# Fitting a minibinder to a FeoA-like domain

The surface covered by this binder is a stretch of β-strands, bordered by loops and a helix, where nonpolar side chains lie among charged ones. It belongs to a bacterial ferrous iron transporter FeoA-like domain-containing protein, and the 88-residue minibinder meets it with three strands and a loop.

Target sequence: MPVSALQPSSECIIRSLGPDEKIAQRLAQMGVLPGTQLRIIRVAPLGSTIEVKDVQGQSFALRQKELEAMTCDPVAMPLVSELLMLGLTYRVRSLLGGKTFHLRMERKGLTKGELIQIRKTGTNPISVYLVDQDRQVELGGGEARKIIVEVISHEPRD

Starting binder: GYEEFMKLVERKSKIAYKIAKKIVKEYKKIFGAEDAELSLFPEYDEENDALEIYIVVQFFDKNGRYIRPIKIQFVFNPDGSLDIYIHQ

Backbone model:
Amino acid sequence: MPVSALQPSSECIIRSLGPDEKIAQRLAQMGVLPGTQLRIIRVAPLGSTIEVKDVQGQSFALRQKELEAMTCDPVAMPLVSELLMLGLTYRVRSLLGGKTFHLRMERKGLTKGELIQIRKTGTNPISVYLVDQDRQVELGGGEARKIIVEVISHEPRD
Amino acid sequence: GYEEFMKLVERKSKIAYKIAKKIVKEYKKIFGAEDAELSLFPEYDEENDALEIYIVVQFFDKNGRYIRPIKIQFVFNPDGSLDIYIHQ
């Protein structure tokens, strides 16, 4: 998928730099190769430029021609992402926000490493099933935006 | 509303960009760079009622080869003050 389809706090792995050798060389010079993992930090107005951060913590910009050339695979996203699919299992990767928010999520059972499934989306509240705890919790949109989940690669269940 | 907010973003972006170009000129000397590319990202901080302008700067040598970046953060506070942070 295009990198421009990802929202802030998403992470992806670059699949392809596209066919244009000049664009691919520029990306490679910035340390962007197939297999590079990037986090989306900010999106400029109109989405033509995206600030990303690499695993070393360095921020740089990807511009329209680069974004149009690249494809990627999402590996992490906010719990409000349109890429989330009902019934699939995700793992809580991180919680954004401060100490009060972390404590509130802990009381709900939503901590780093927790396995979850999305039961209801597109409305407020968002309904989430805690797989290992075998119970449901409801989240407001503001809360869900602060929960980053990662894609789990495993075989479909029966 | 939205139209007024976008006009504010445009005005503050112009200010941030002008200051950033002066900062970039000095960093070109430090890094031995020939060119720099600036990318501007506005962001509203609801908690502090502040408009932030981030400018990511990517430096290149005389052969067009990438050197390194910096990020300049401009915080336009509601009291009219401006804070500037440089991240390497």

Every structure and binding outcome here is predicted rather than measured. Each step mutates the parent sequence, meaning the best design so far, and only a variant that improves on it is carried forward. Mutations are always in the binder.

## The central strands

Problem: Binder Q58, on strand 2, rests against target F60 and A61 and hydrogen-bonds to the A61 backbone. Would Q58E change predicted binding?

Solution: Yes, it weakens, and no reliable pose emerges. Glutamate adds a charge and cannot donate a hydrogen bond as glutamine does, and either change could be to blame.

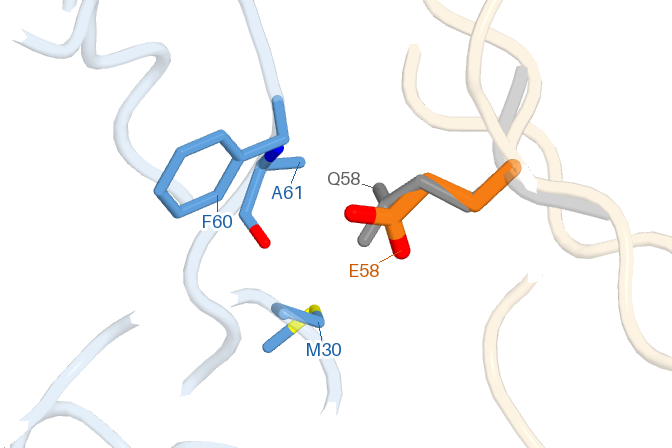
Q58E laid onto the parent's pose, with the old side chain gray, the new one orange, and target M30, F60 and A61 blue. In every panel, a dashed line is a polar contact in that particular model; only those that persist from model to model count as bonds in the text.

Problem: Binder S39 (strand 1) hydrogen-bonds to target R63, binder F60 (strand 2) leans on target R26, and binder R65 (loop) grazes target Q29. Is S39W with F60S and R65T a gain, a loss or neutral?

Solution: A predicted loss, with the binder's placement uncertain. Tryptophan may crowd the interface, or serine may leave target R26 uncovered, but this step cannot separate the mutations.

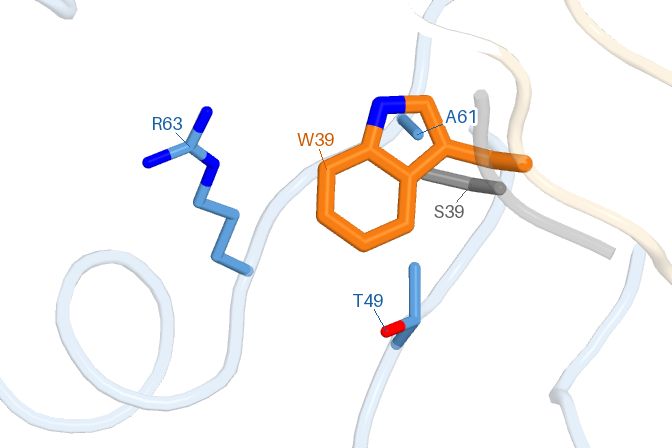
S39W beside target T49, A61 and R63.

Problem: On strand 1, binder F41 lies across target R42, V43, A44, T49, I50 and E51. Target R42 also forms a salt bridge with binder E43, and both packs and hydrogen-bonds with binder Y54 on strand 2. How does F41Y with E43V and Y54G stack up against the parent sequence?

Solution: Far behind in the prediction, without a dependable pose. Stripping target R42 of its partners and pushing a hydroxyl into a packed site are both plausible causes.

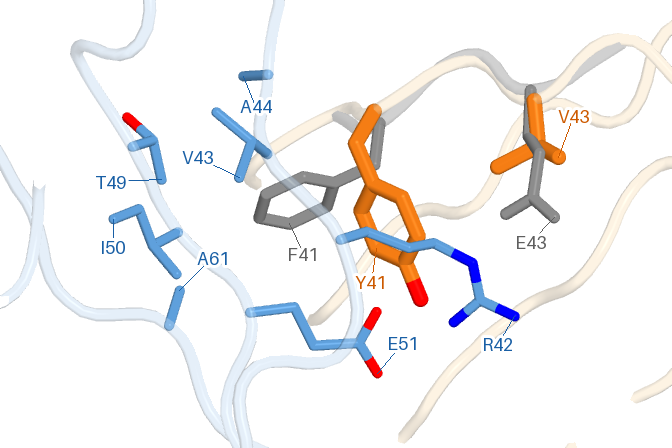
F41Y and E43V laid onto the parent's pose, near target R42, V43, A44, T49, I50 and E51.

## The loop facing the target helix

Problem: Binder Y66 sits against target Q29 and M30, with a backbone hydrogen bond to Q29. Does Y66I retain less affinity than the parent sequence?

Solution: Yes, it is predicted to retain less, and its pose is uncertain. A branched side chain may cover this patch less well than a flat ring.

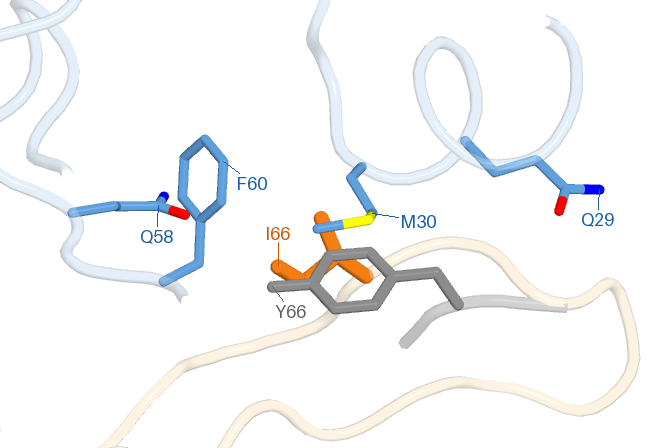
Y66I near target Q29, M30, Q58 and F60.

Problem: Binder R65 only brushes target Q29. Would R65N bind any differently?

Solution: Yes, more strongly in the prediction, so it becomes the parent sequence. N65 hydrogen-bonds to target Q29, suggesting that a short amide meets this partner better than a long, flexible arginine.

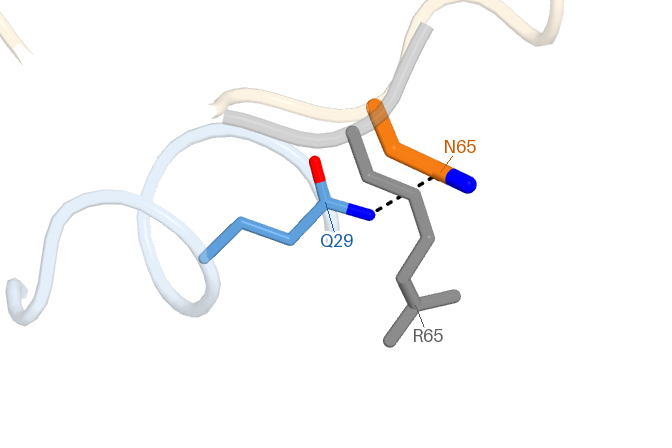
R65N beside target Q29.

## Around the target's charged side chains

Problem: Binder Y54 both packs against target R42 and hydrogen-bonds to it. Is Y54F a gain, a loss or neutral?

Solution: Roughly neutral for computed binding, so the parent sequence keeps tyrosine. F54 preserves the packing without the hydrogen bond, which implies that the hydroxyl adds little.

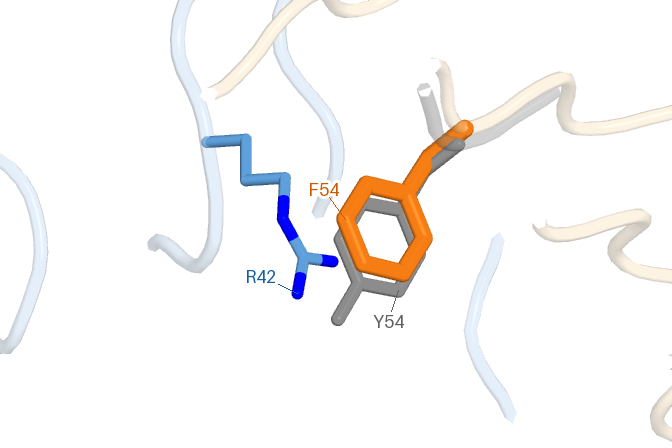
Y54F beside target R42.

Problem: Along strand 2, binder Y54 meets target R42, binder V56 touches target E51, F60 and A61, and binder F60 covers target R26. How does Y54E with V56Y and F60Y compare with the parent sequence?

Solution: It is predicted to fall far behind, with no trustworthy pose. Glutamate could in principle pair with target R42, but losing the ring at 54 or crowding position 56 may outweigh that. No single mutation can be blamed.

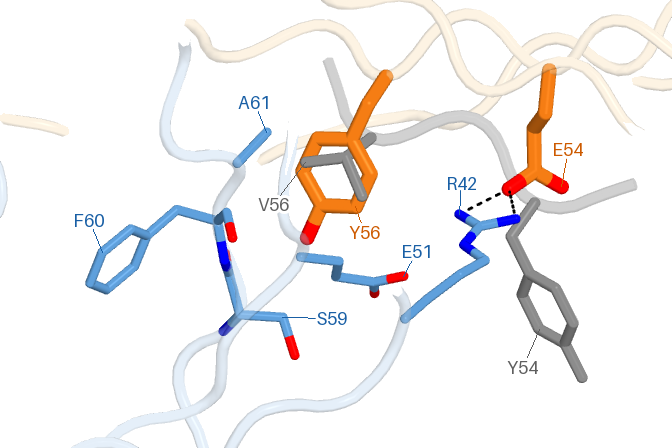
V56Y and Y54E among target R42, E51, S59, F60 and A61.

Problem: Binder L38, on strand 1, makes a backbone hydrogen bond to target R63. Does L38W retain less affinity?

Solution: Yes, its modelled affinity drops. W38 only skims target R63, and the hydrogen bond is gone. The bulky ring probably shifts the strand, so even a backbone contact can depend on the side chain.

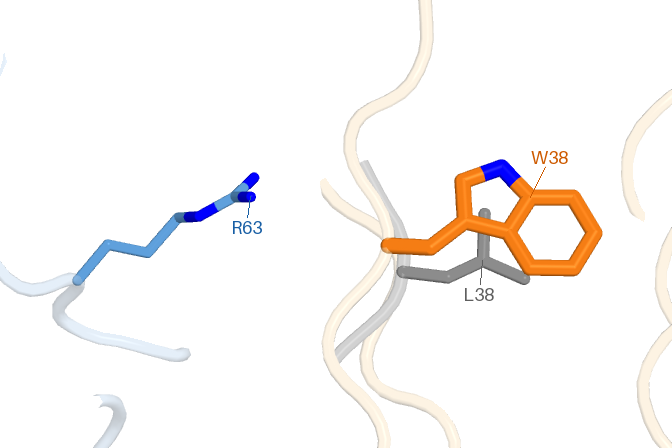
L38W beside target R63.

Problem: Binder K71, on strand 3, forms a salt bridge with target E51 and a hydrogen bond with target S59, but lies near the target's positive R42 and K53. Would K71Y alter binding?

Solution: Yes, predicted binding is far weaker, and the pose is unresolved. The lysine's favorable contacts appear to be worth more than relief from nearby like charges, although tyrosine's bulk may also hurt.

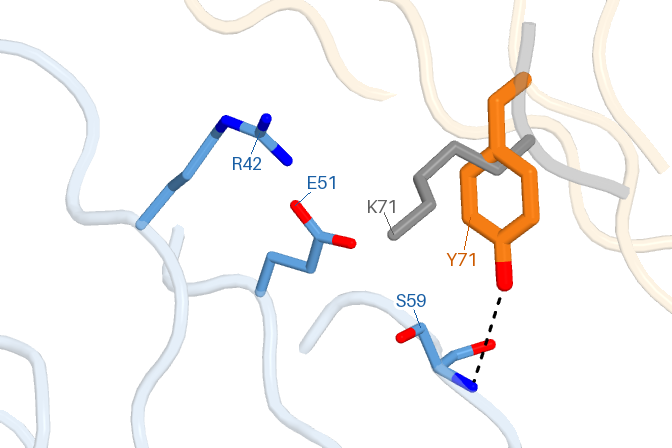
K71Y near target R42, E51 and S59.

## Strand 1 and the rim

Problem: Binder S39 hydrogen-bonds to target R63, while binder Y66 covers target Q29 and M30. Is S39A with Y66F a gain, a loss or neutral?

Solution: A predicted gain, and both mutations enter the parent sequence. A39 gives up the hydrogen bond and lightly touches target T49, A61 and R63, while F66 keeps the tyrosine's contacts. The contacts do not explain the gain. Shedding hydroxyls may make the surface easier to bury, but neither mutation can take sole credit.

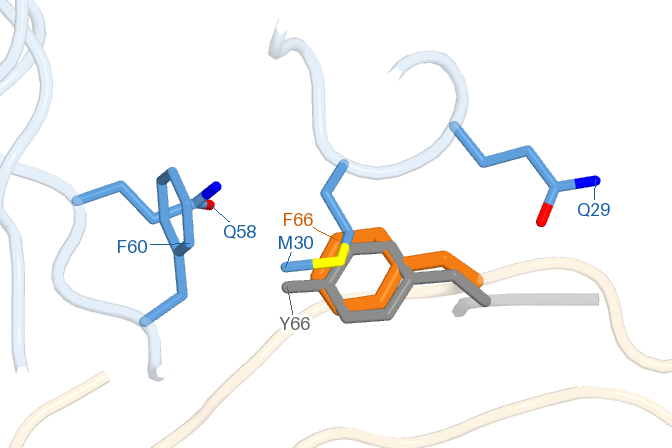
Y66F near target Q29, M30, Q58 and F60.

Problem: Binder A39 makes only glancing contact with target T49, A61 and R63. How does A39L stack up against the parent sequence?

Solution: Behind it, as computed. L39 packs against target A61, and binder G64 gains a backbone hydrogen bond to target R26, so the contacts alone do not explain the loss. Leucine may be too large to fit without strain.

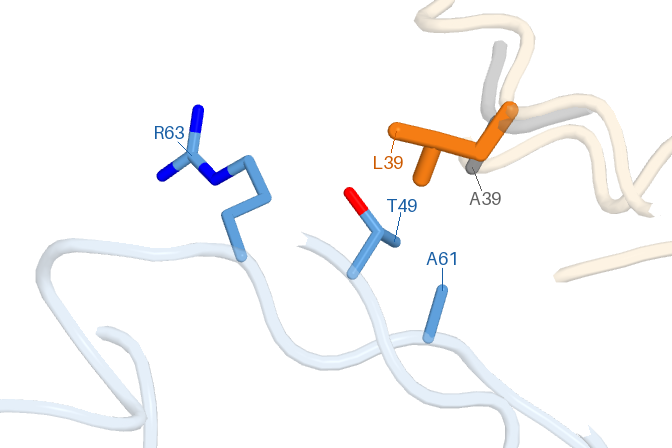
A39L beside target T49, A61 and R63.

Problem: Binder P42, on strand 1, rests on P45 in a target loop. Does P42Y retain less affinity?

Solution: No, it is predicted to hold more, and it is carried forward. Y42 still contacts target P45. Aromatic rings stack well against proline, and removing a proline may also steady the binder's strand.

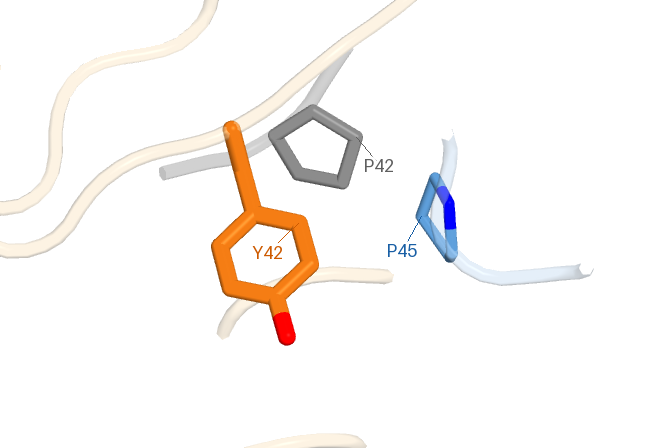
P42Y beside target P45.

## The packed center and its neighbors

Problem: Binder Y54 contacts target R42, binder V56 lies on target E51, F60 and A61, and binder G64, in the loop, scarcely reaches target R26 and Q29. Would Y54F with V56I and G64Y bind any differently?

Solution: Yes, predicted binding strengthens, and all three join the parent sequence. F54 keeps its packing but loses its hydrogen bond, and I56 keeps valine's partners. Y64 lies against target R26 and makes a backbone hydrogen bond to it, while binder N65 loses its packing against target Q29. Since Y54F alone is about neutral, the benefit likely comes from fuller packing at 56, the ring at 64, or both.

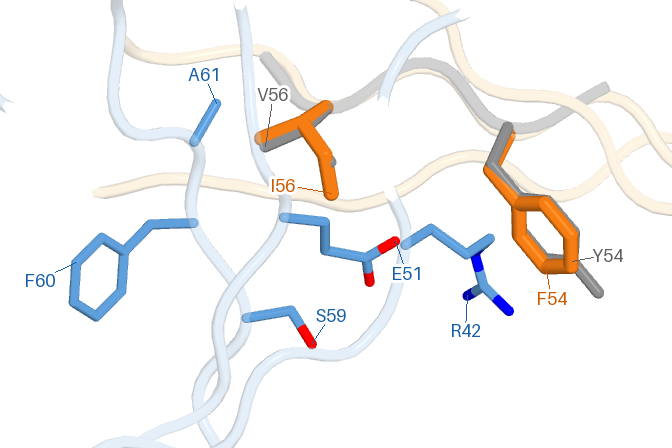
V56I and Y54F among target R42, E51, S59, F60 and A61.

Problem: Binder Q58 touches target A61 and hydrogen-bonds to its backbone. Is Q58N a gain, a loss or neutral?

Solution: A large predicted loss. N58 hardly reaches target M30, F60 and A61, and is probably too short to make the hydrogen bond. Binder Y64 and F66 also lose their backbone hydrogen bonds to the target helix. Target R26 gains a salt bridge with binder E37 and a different hydrogen bond with Y64, but these do not compensate.

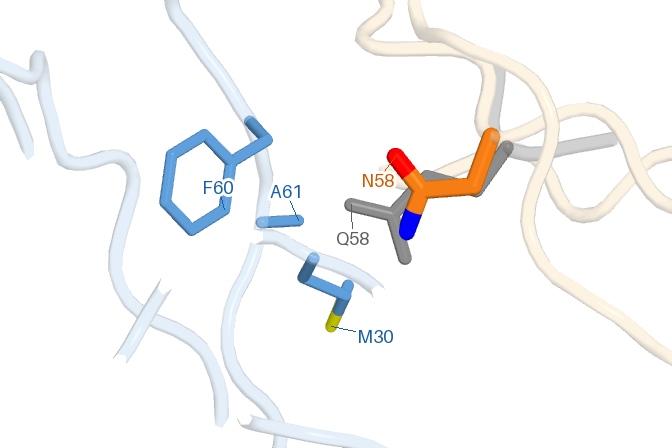
Q58N near target M30, F60 and A61.

Problem: Binder F41 spans target R42, V43, A44, T49, I50 and E51. How does F41L compare with the parent sequence?

Solution: Far behind in modelled binding. L41 loses target I50 while keeping the other partners. Contacts at the target helix rearrange as they do with Q58N, and binder K71 is no longer close to target K53. The full ring may therefore help seat the whole binder.

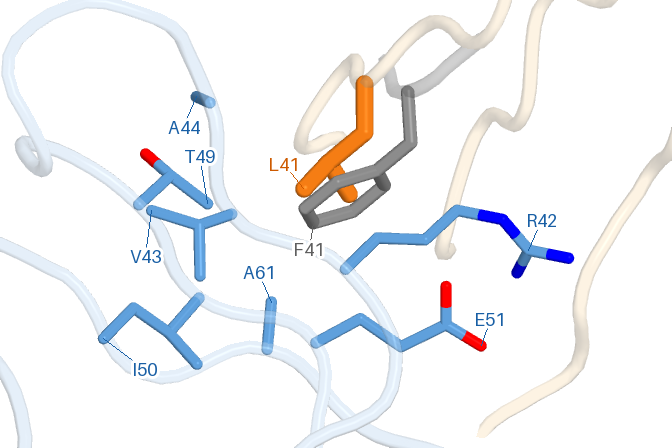
F41L among target R42, V43, A44, T49, I50 and E51.

## The whole interface

The best design carries S39A, P42Y, Y54F, V56I, G64Y, R65N and Y66F. It is predicted to bind far better than the starting binder, and its interface is modelled with confidence.

Final binder: GYEEFMKLVERKSKIAYKIAKKIVKEYKKIFGAEDAELALFYEYDEENDALEIFIIVQFFDKNYNFIRPIKIQFVFNPDGSLDIYIHQ

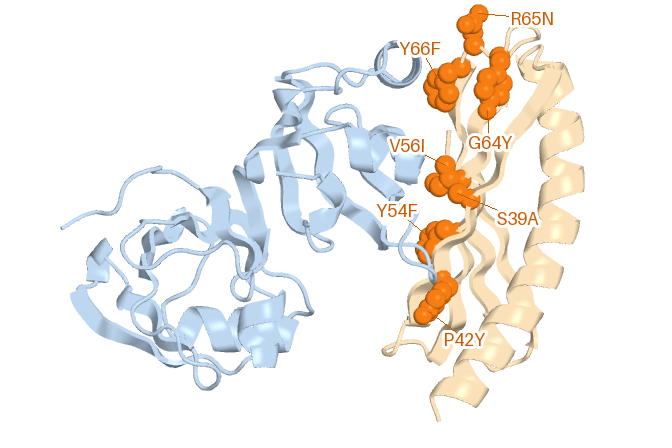
The final complex, with the target pale blue, the binder pale orange, and side chains that differ from the start as orange spheres.

The predictions favor a binder anchored by phenylalanine at 41 across the target's strands, glutamine at 58 reaching the target A61 backbone, and lysine at 71 paired with target E51. Around these they favor a small residue at 39, leucine at 38, an aromatic ring at 42 against target P45, and asparagine at 65 with a ring at 66 against target Q29.

The best design also lays rings at 54, 60 and 64 against target R42 and R26, fills position 56 with isoleucine, and pairs binder E37 and E43 with target R63 and R42, although these contributions are not isolated. The predictions argue against shortening or charging position 58, shrinking the ring at 41, trading K71 for tyrosine, putting isoleucine at 66, and adding bulk at 38 or 39.